The surface this binder covers is part strand and part loop: an acidic stretch, a few aromatic side chains, and exposed leucines and methionines. It belongs to a DUF6879 domain-containing protein from Pseudonocardia.

Target sequence: MMTAAELRDFIREHFTETAFRLETLQQYEVASDGNDFGRYLRGEDAPTPERKGKWLQRLRDERDAGLYRHRVRIVTAPITDYTRFECEWGYAPNAEAGEDIRILDLSERDMPVVRYADEDFWLLDNEHAVSMHYGMAGEFLGASREPANIQALRNVRDVLWASAEPFSQWWARHPELHRDRRRAA

Starting minibinder, 70 residues: MDIEEEIEELAKKFAESGKDLEDAYFEFKEFLRKNYDEYGFSTLEWSKALRKFLSLFQDFKKEKKKKESQ

This is the structural model for those sequences.
Amino acid sequence: MMTAAELRDFIREHFTETAFRLETLQQYEVASDGNDFGRYLRGEDAPTPERKGKWLQRLRDERDAGLYRHRVRIVTAPITDYTRFECEWGYAPNAEAGEDIRILDLSERDMPVVRYADEDFWLLDNEHAVSMHYGMAGEFLGASREPANIQALRNVRDVLWASAEPFSQWWARHPELHRDRRRAA
Amino acid sequence: MDIEEEIEELAKKFAESGKDLEDAYFEFKEFLRKNYDEYGFSTLEWSKALRKFLSLFQDFKKEKKKKESQ
Repeated sequence: MMTAAELRDFIREHFTETAFRLETLQQYEVASDGNDFGRYLRGEDAPTPERKGKWLQRLRDERDAGLYRHRVRIVTAPITDYTRFECEWGYAPNAEAGEDIRILDLSERDMPVVRYADEDFWLLDNEHAVSMHYGMAGEFLGASREPANIQALRNVRDVLWASAEPFSQWWARHPELHRDRRRAA
Repeated sequence: MDIEEEIEELAKKFAESGKDLEDAYFEFKEFLRKNYDEYGFSTLEWSKALRKFLSLFQDFKKEKKKKESQ
């Protein structure tokens, strides 16, 4: 089973054209975020620039090299502070840097019927699938190669991608979720 | 037996057998796949069942290790 570091190396090796990620949880425990969620809640202006700046530059380099990184995030009501944090300090700048992000908001759209829908996964170059393992609190437990289920995961990607809305459109339609607008709502 | 009882029994059985987490995950996933229509899972119910299984499996492994150290 791959650790976070081994997964990063695996993605680097097998992401030469496309990478797709499905995110199904409403909370993730992400060590690389450091204390940024707490900083967001306290009203600080921006995430840790050293860490976030490196990631944004990697996204730009990928786009400039013709690599296509895309994801679907499934969200459910009520939208939590954690999800708002991910949207405002994560998805918004990532989308500007070149990540193609879509939201499947189940308070607005029905969950499509998809067989063998899995937990979170990566699909790299349409040929390498990785299942992401999480505990009940959203803690990352590891990742495993999924060699036998590739076509089912391609179908899950295609169905959920078609059902999801581009992040920038969804986020613009929900000003009540933005941190600076909550006091006015 | 309902799905919640089945998850717990399989997690305990696999943990007591000495399986590692990856082997237990794939065996449990195969169990879910074979019984998919019986339980009528959605994508989110499937994901939750997998996470519940893994959490229980880790708990039972900790219990086994604690007993062996006594």

The binder meets this surface with its second and third helices. Every structure and effect described here is computed, not measured. Each variant is compared with the baseline, the best design up to that point.

Is the E22->D and R51->W variant a gain or a loss for binding?

Result: Seemingly a large predicted loss. In the baseline, binder E22 hydrogen-bonds to target M1 and S144, while binder R51 lies against target L25, Y134 and G135. The variant cannot be placed reliably, so the shorter acid, the bulky ring or both could be responsible.

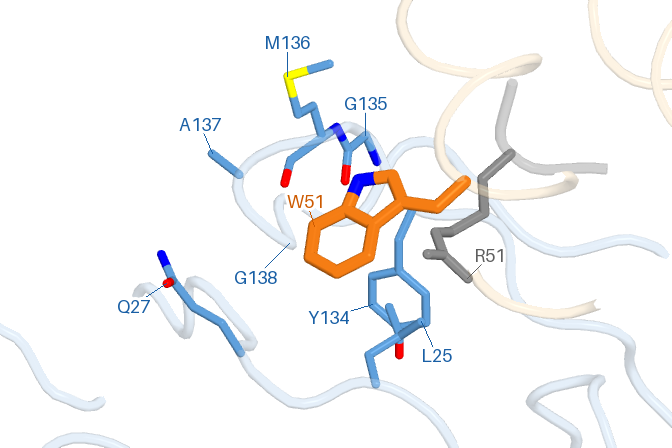
R51->W near target L25, Y134 and G135, with the old side chain gray, the new one orange and the target's residues blue. Here and below, any dashes link polar atoms that lie close in one sampled model; the text counts only contacts that most of the models share.

Would ordering Y25->N with D37->L give me a better binder?

Result: No, a worse one is predicted. On helix 2, Y25 hydrogen-bonds to target E119 and S131, whereas the shorter asparagine only grazes target H133. Leucine at loop position 37 gives up a salt bridge to target R115. Either loss could matter.

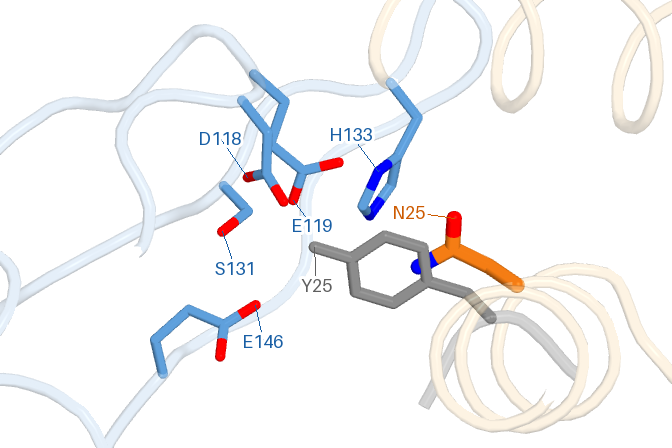
Y25->N beside target E119, S131 and H133.

Would you keep the Y25->R variant or drop it?

Result: Keep it as the new baseline; predicted binding improves. Arginine forms salt bridges with target E119 and E146 and hydrogen-bonds to H133. A long, positive side chain probably suits these two acids better than tyrosine does, even though binder K29 loses its own bridge to E146.

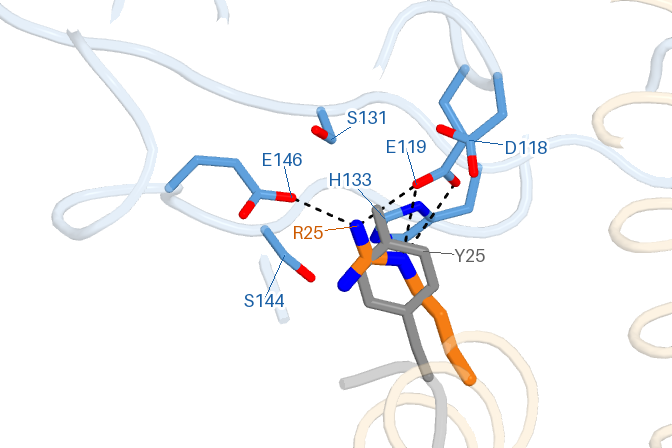
Y25->R among target E119, H133 and E146.

Does L54->Q with S55->V favour binding or disfavour it?

Result: The model strongly disfavours it. On helix 3, L54 rests against target L141, and S55 hydrogen-bonds to the backbone of target M136. Glutamine makes a greasy contact polar and valine removes the hydroxyl, but with no dependable pose, both explanations remain guesses.

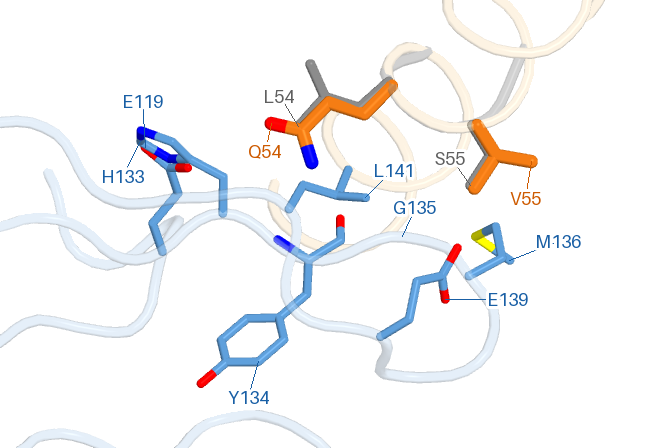
L54->Q and S55->V overlaid on the baseline pose, near target M136 and L141.

Do R25->Q and R51->S add up to a gain or a loss?

Result: A large loss, by prediction. Glutamine lacks the charge that binder R25 offers target E119 and E146, and serine is probably too short to cover target L25, Y134 and G135. No clear binding arrangement emerges.

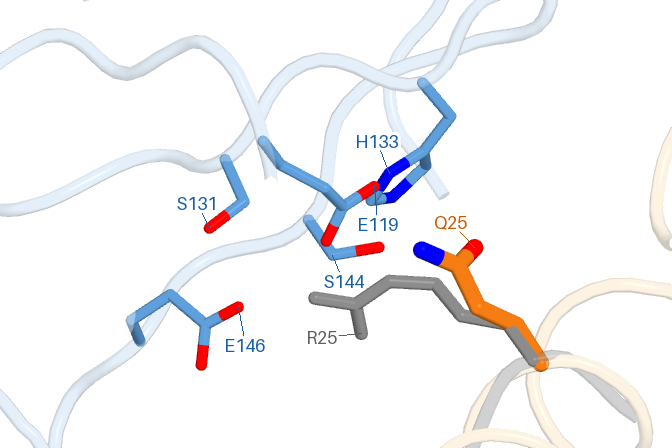
R25->Q overlaid on the baseline pose, near target E119, H133 and E146.

Would R51->Q alone make a better binder?

Result: No, a far worse one is expected. The model no longer settles on a pose, and this time a single edit is responsible. Binder R51 has no salt bridge to lose, so its value may lie in how its long chain and flat tip fit against target L25, Y134 and G135.

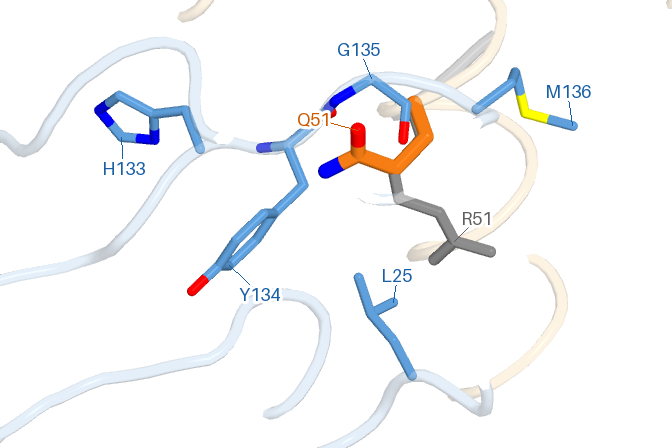
R51->Q overlaid on the baseline pose, beside target L25, Y134 and G135.

Keep or drop K52->Y?

Result: Drop it; predicted binding suffers badly. Binder K52 leans on target M136 in the baseline, and the tyrosine variant has no trustworthy placement. A rigid ring may fit poorly where a flexible chain sits, though this modest contact does not explain so large an effect.

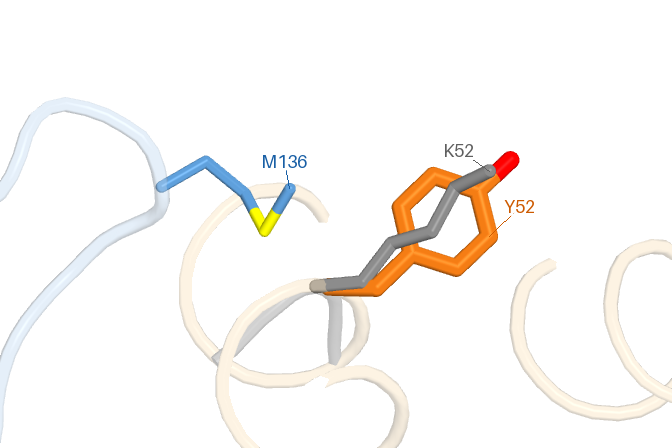
K52->Y overlaid on the baseline pose, next to target M136.

Does K29->R with R33->Y favour binding or disfavour it?

Result: The prediction favours it, and both edits join the baseline. Binder K29 bridges target D118 and E119; arginine holds on to D118 and also lies against Y116. Binder R33 has no lasting contact, whereas tyrosine rests on target Y116 and hydrogen-bonds to its backbone and to D118. The pair seems to grip this loop more fully, outweighing hydrogen bonds lost from binder R25 and T43.

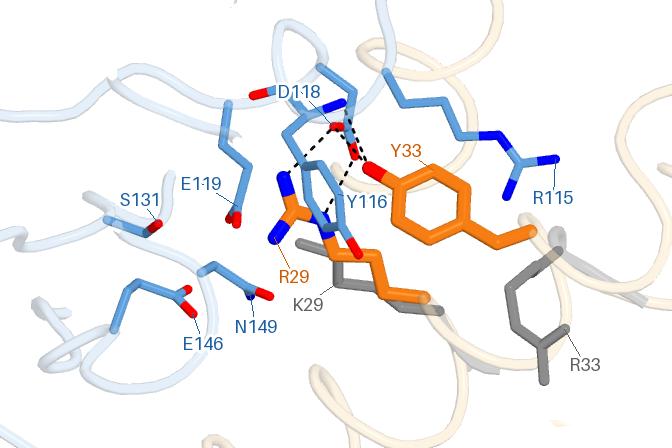
K29->R and R33->Y beside target Y116, D118 and E119.

Is Y33->R with L54->Y a gain or a loss?

Result: Seemingly a predicted loss. Back at position 33, arginine only brushes target Y116 and lacks tyrosine's hydrogen bonds. Y54 keeps the contact with target L141 and adds hydrogen bonds to E119 and H133, but binder E22 loses its bond to target S144. New contacts in one place need not improve the whole interface.

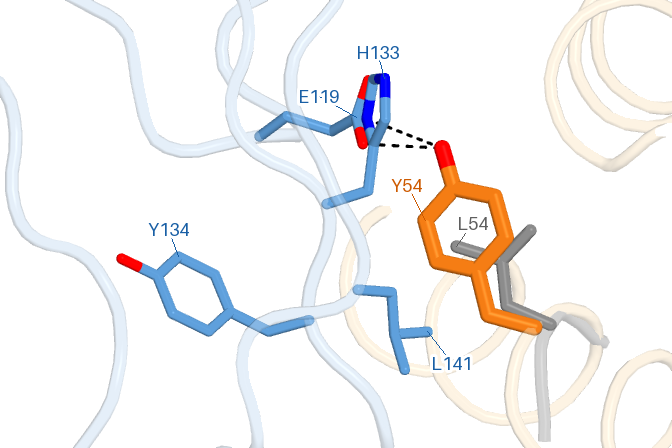
L54->Y near target E119, H133 and L141.

Would ordering E22->L with Y33->H get me a better binder?

Result: No, the model expects a far worse one. Leucine still touches target S144 but cannot hydrogen-bond to it, and the contact with target M1 goes. Histidine sits against target R115 and Y116 without tyrosine's bonds to Y116 and D118. Losing polar anchors at both ends of the helix 2 contact is a plausible cause.

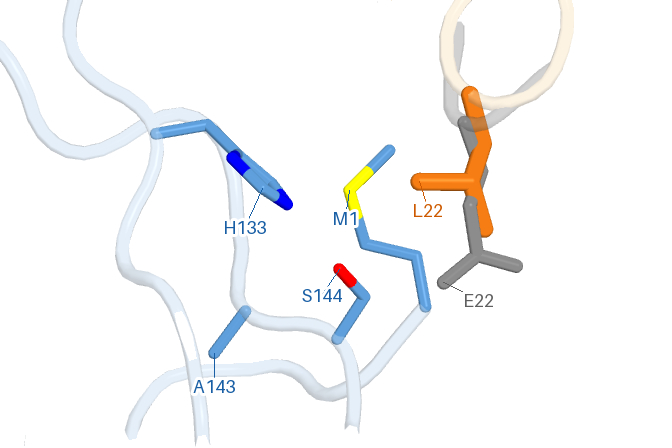
E22->L near target M1 and S144.

Would you keep or drop W46->L with K48->R?

Result: Keep both in the baseline; computed binding improves. On helix 3, position 46 only skims target D118 before and after, and position 48 stays against target M136. Binder Y33 gains some packing on D118, but the contacts say little about why the pair helps or which edit matters.

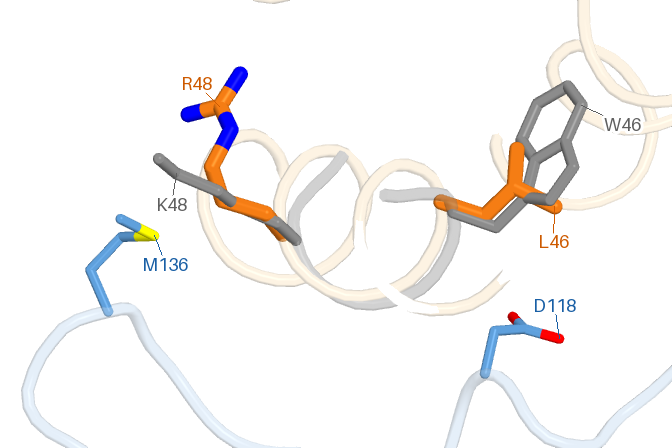
W46->L and K48->R with target D118 and M136.

Does L46->F with R51->Y favour binding or disfavour it?

Result: It is heavily disfavoured in the model, which finds no convincing pose. Binder L46 has little contact to lose, while R51 covers target L25, Y134 and G135. Given R51->Q, losing arginine is the likelier cause, though phenylalanine may contribute.

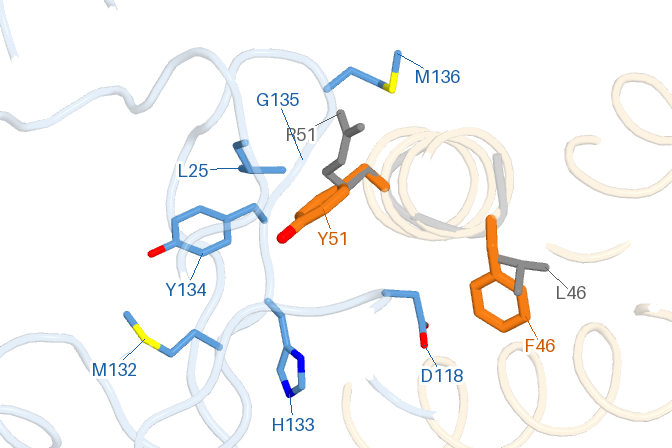
L46->F and R51->Y overlaid on the baseline pose, near target D118, L25 and Y134.

Is R25->H a gain or a loss for binding?

Result: A loss, as modelled. Histidine hydrogen-bonds to target E119 and H133, but arginine's salt bridges to E119 and E146 disappear, as does binder R29's bridge to target D118. Fresh packing by binder F26 does not make up for it. Charge and reach appear to matter at position 25.

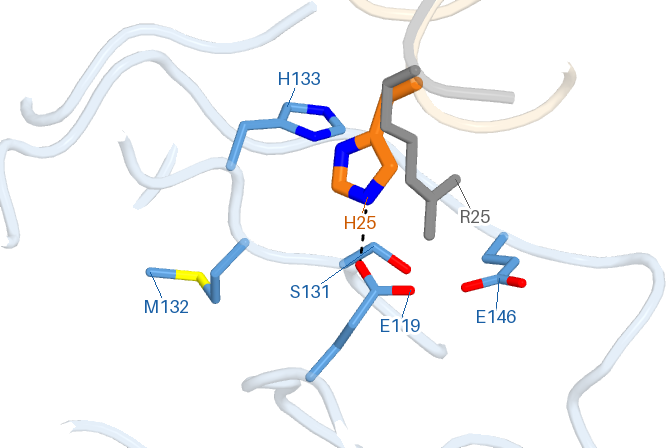
R25->H beside target E119, H133 and E146.

Would E22->Y with R51->L be a better binder to order?

Result: No, it is predicted to be worse. Tyrosine trades E22's hydrogen bond to target S144 for one to E146. Leucine retains R51's partners and adds target M136, while binder R48 loses M136 and R29 loses its bridge to target E119. Touching the same residues evidently does not guarantee an equally good fit.

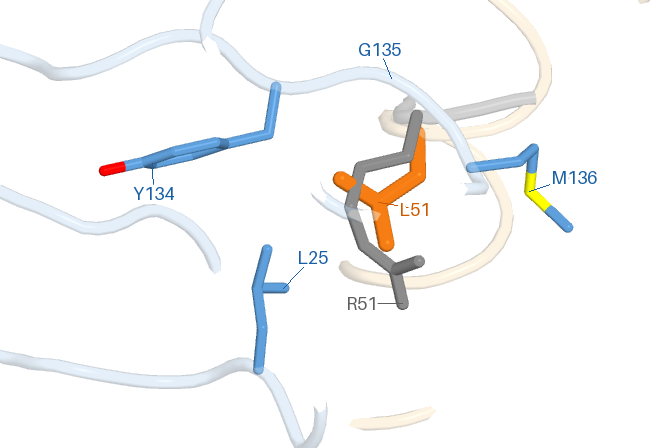
R51->L against target L25, Y134, G135 and M136.

Keep or drop L21->M with R51->Q?

Result: Drop it; modelled binding suffers. On helix 2, methionine keeps L21's contacts with target M1 and L141 but loses H133. Glutamine touches target L25 and hydrogen-bonds to the G135 backbone, yet leaves Y134. The setback is smaller than for R51->Q alone, but the baseline has changed too, so methionine cannot be credited.

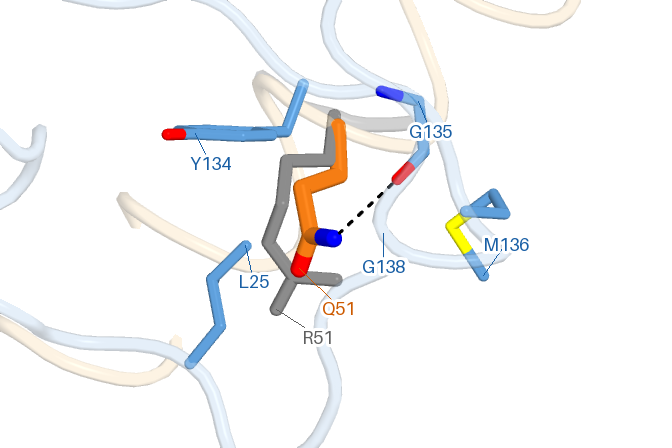
R51->Q near target L25, Y134 and G135.

Does R25->L with Y33->Q favour binding or disfavour it?

Result: The prediction strongly disfavours it. Leucine cannot form salt bridges with target E119 and E146, and glutamine has no ring to lay against target R115, Y116 and D118. The variant's position is too uncertain to tell which loss counts more.

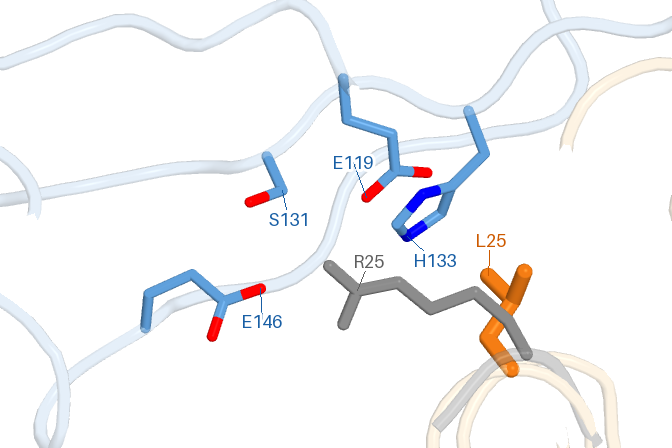
R25->L overlaid on the baseline pose, near target E119, H133 and E146.

The best design overall carries Y25->R, K29->R, R33->Y, W46->L and K48->R. It is predicted to bind far better than the start, with a confidently modelled interface.

Final sequence: MDIEEEIEELAKKFAESGKDLEDARFEFREFLYKNYDEYGFSTLELSRALRKFLSLFQDFKKEKKKKESQ

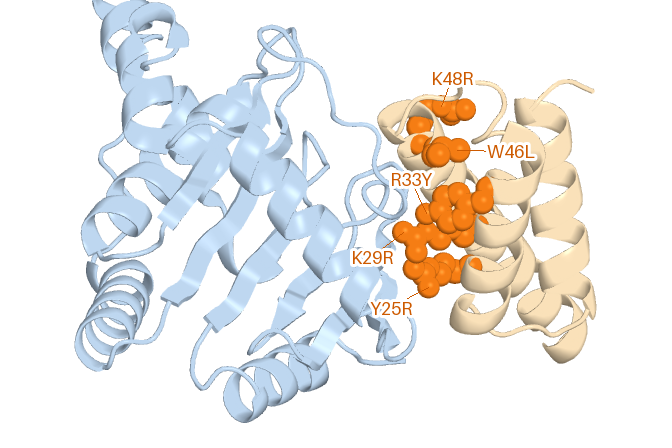
The final complex, target pale blue and binder pale orange, with side chains that differ from the start as orange spheres.

So what does this target want? On helix 2, the predictions favor long, positive side chains facing its acids: binder R25 for target E119 and E146, and R29 for D118 and E119. They also favor Y33, which offers both a ring and hydrogen bonds to the target's Y116 to D118 loop. Arginine at 25 is supported by single edits, while R29 and Y33 arrive as a pair.

On helix 3, they favor arginine at 51 against target L25, Y134 and G135, since every variant replacing it fares worse. Flexible R48 and K52 lie against target M136, with L46 at the interface's edge. Binder L21 and L54 supply hydrophobic contact with target L141, and E22 and S55 hydrogen-bond to target S144 and the M136 backbone, though these four are only ever changed alongside other edits.

The predictions argue against giving up the charge at 25, replacing R51, putting tyrosine at 52, or treating a new hydrogen bond as enough reason to keep an edit.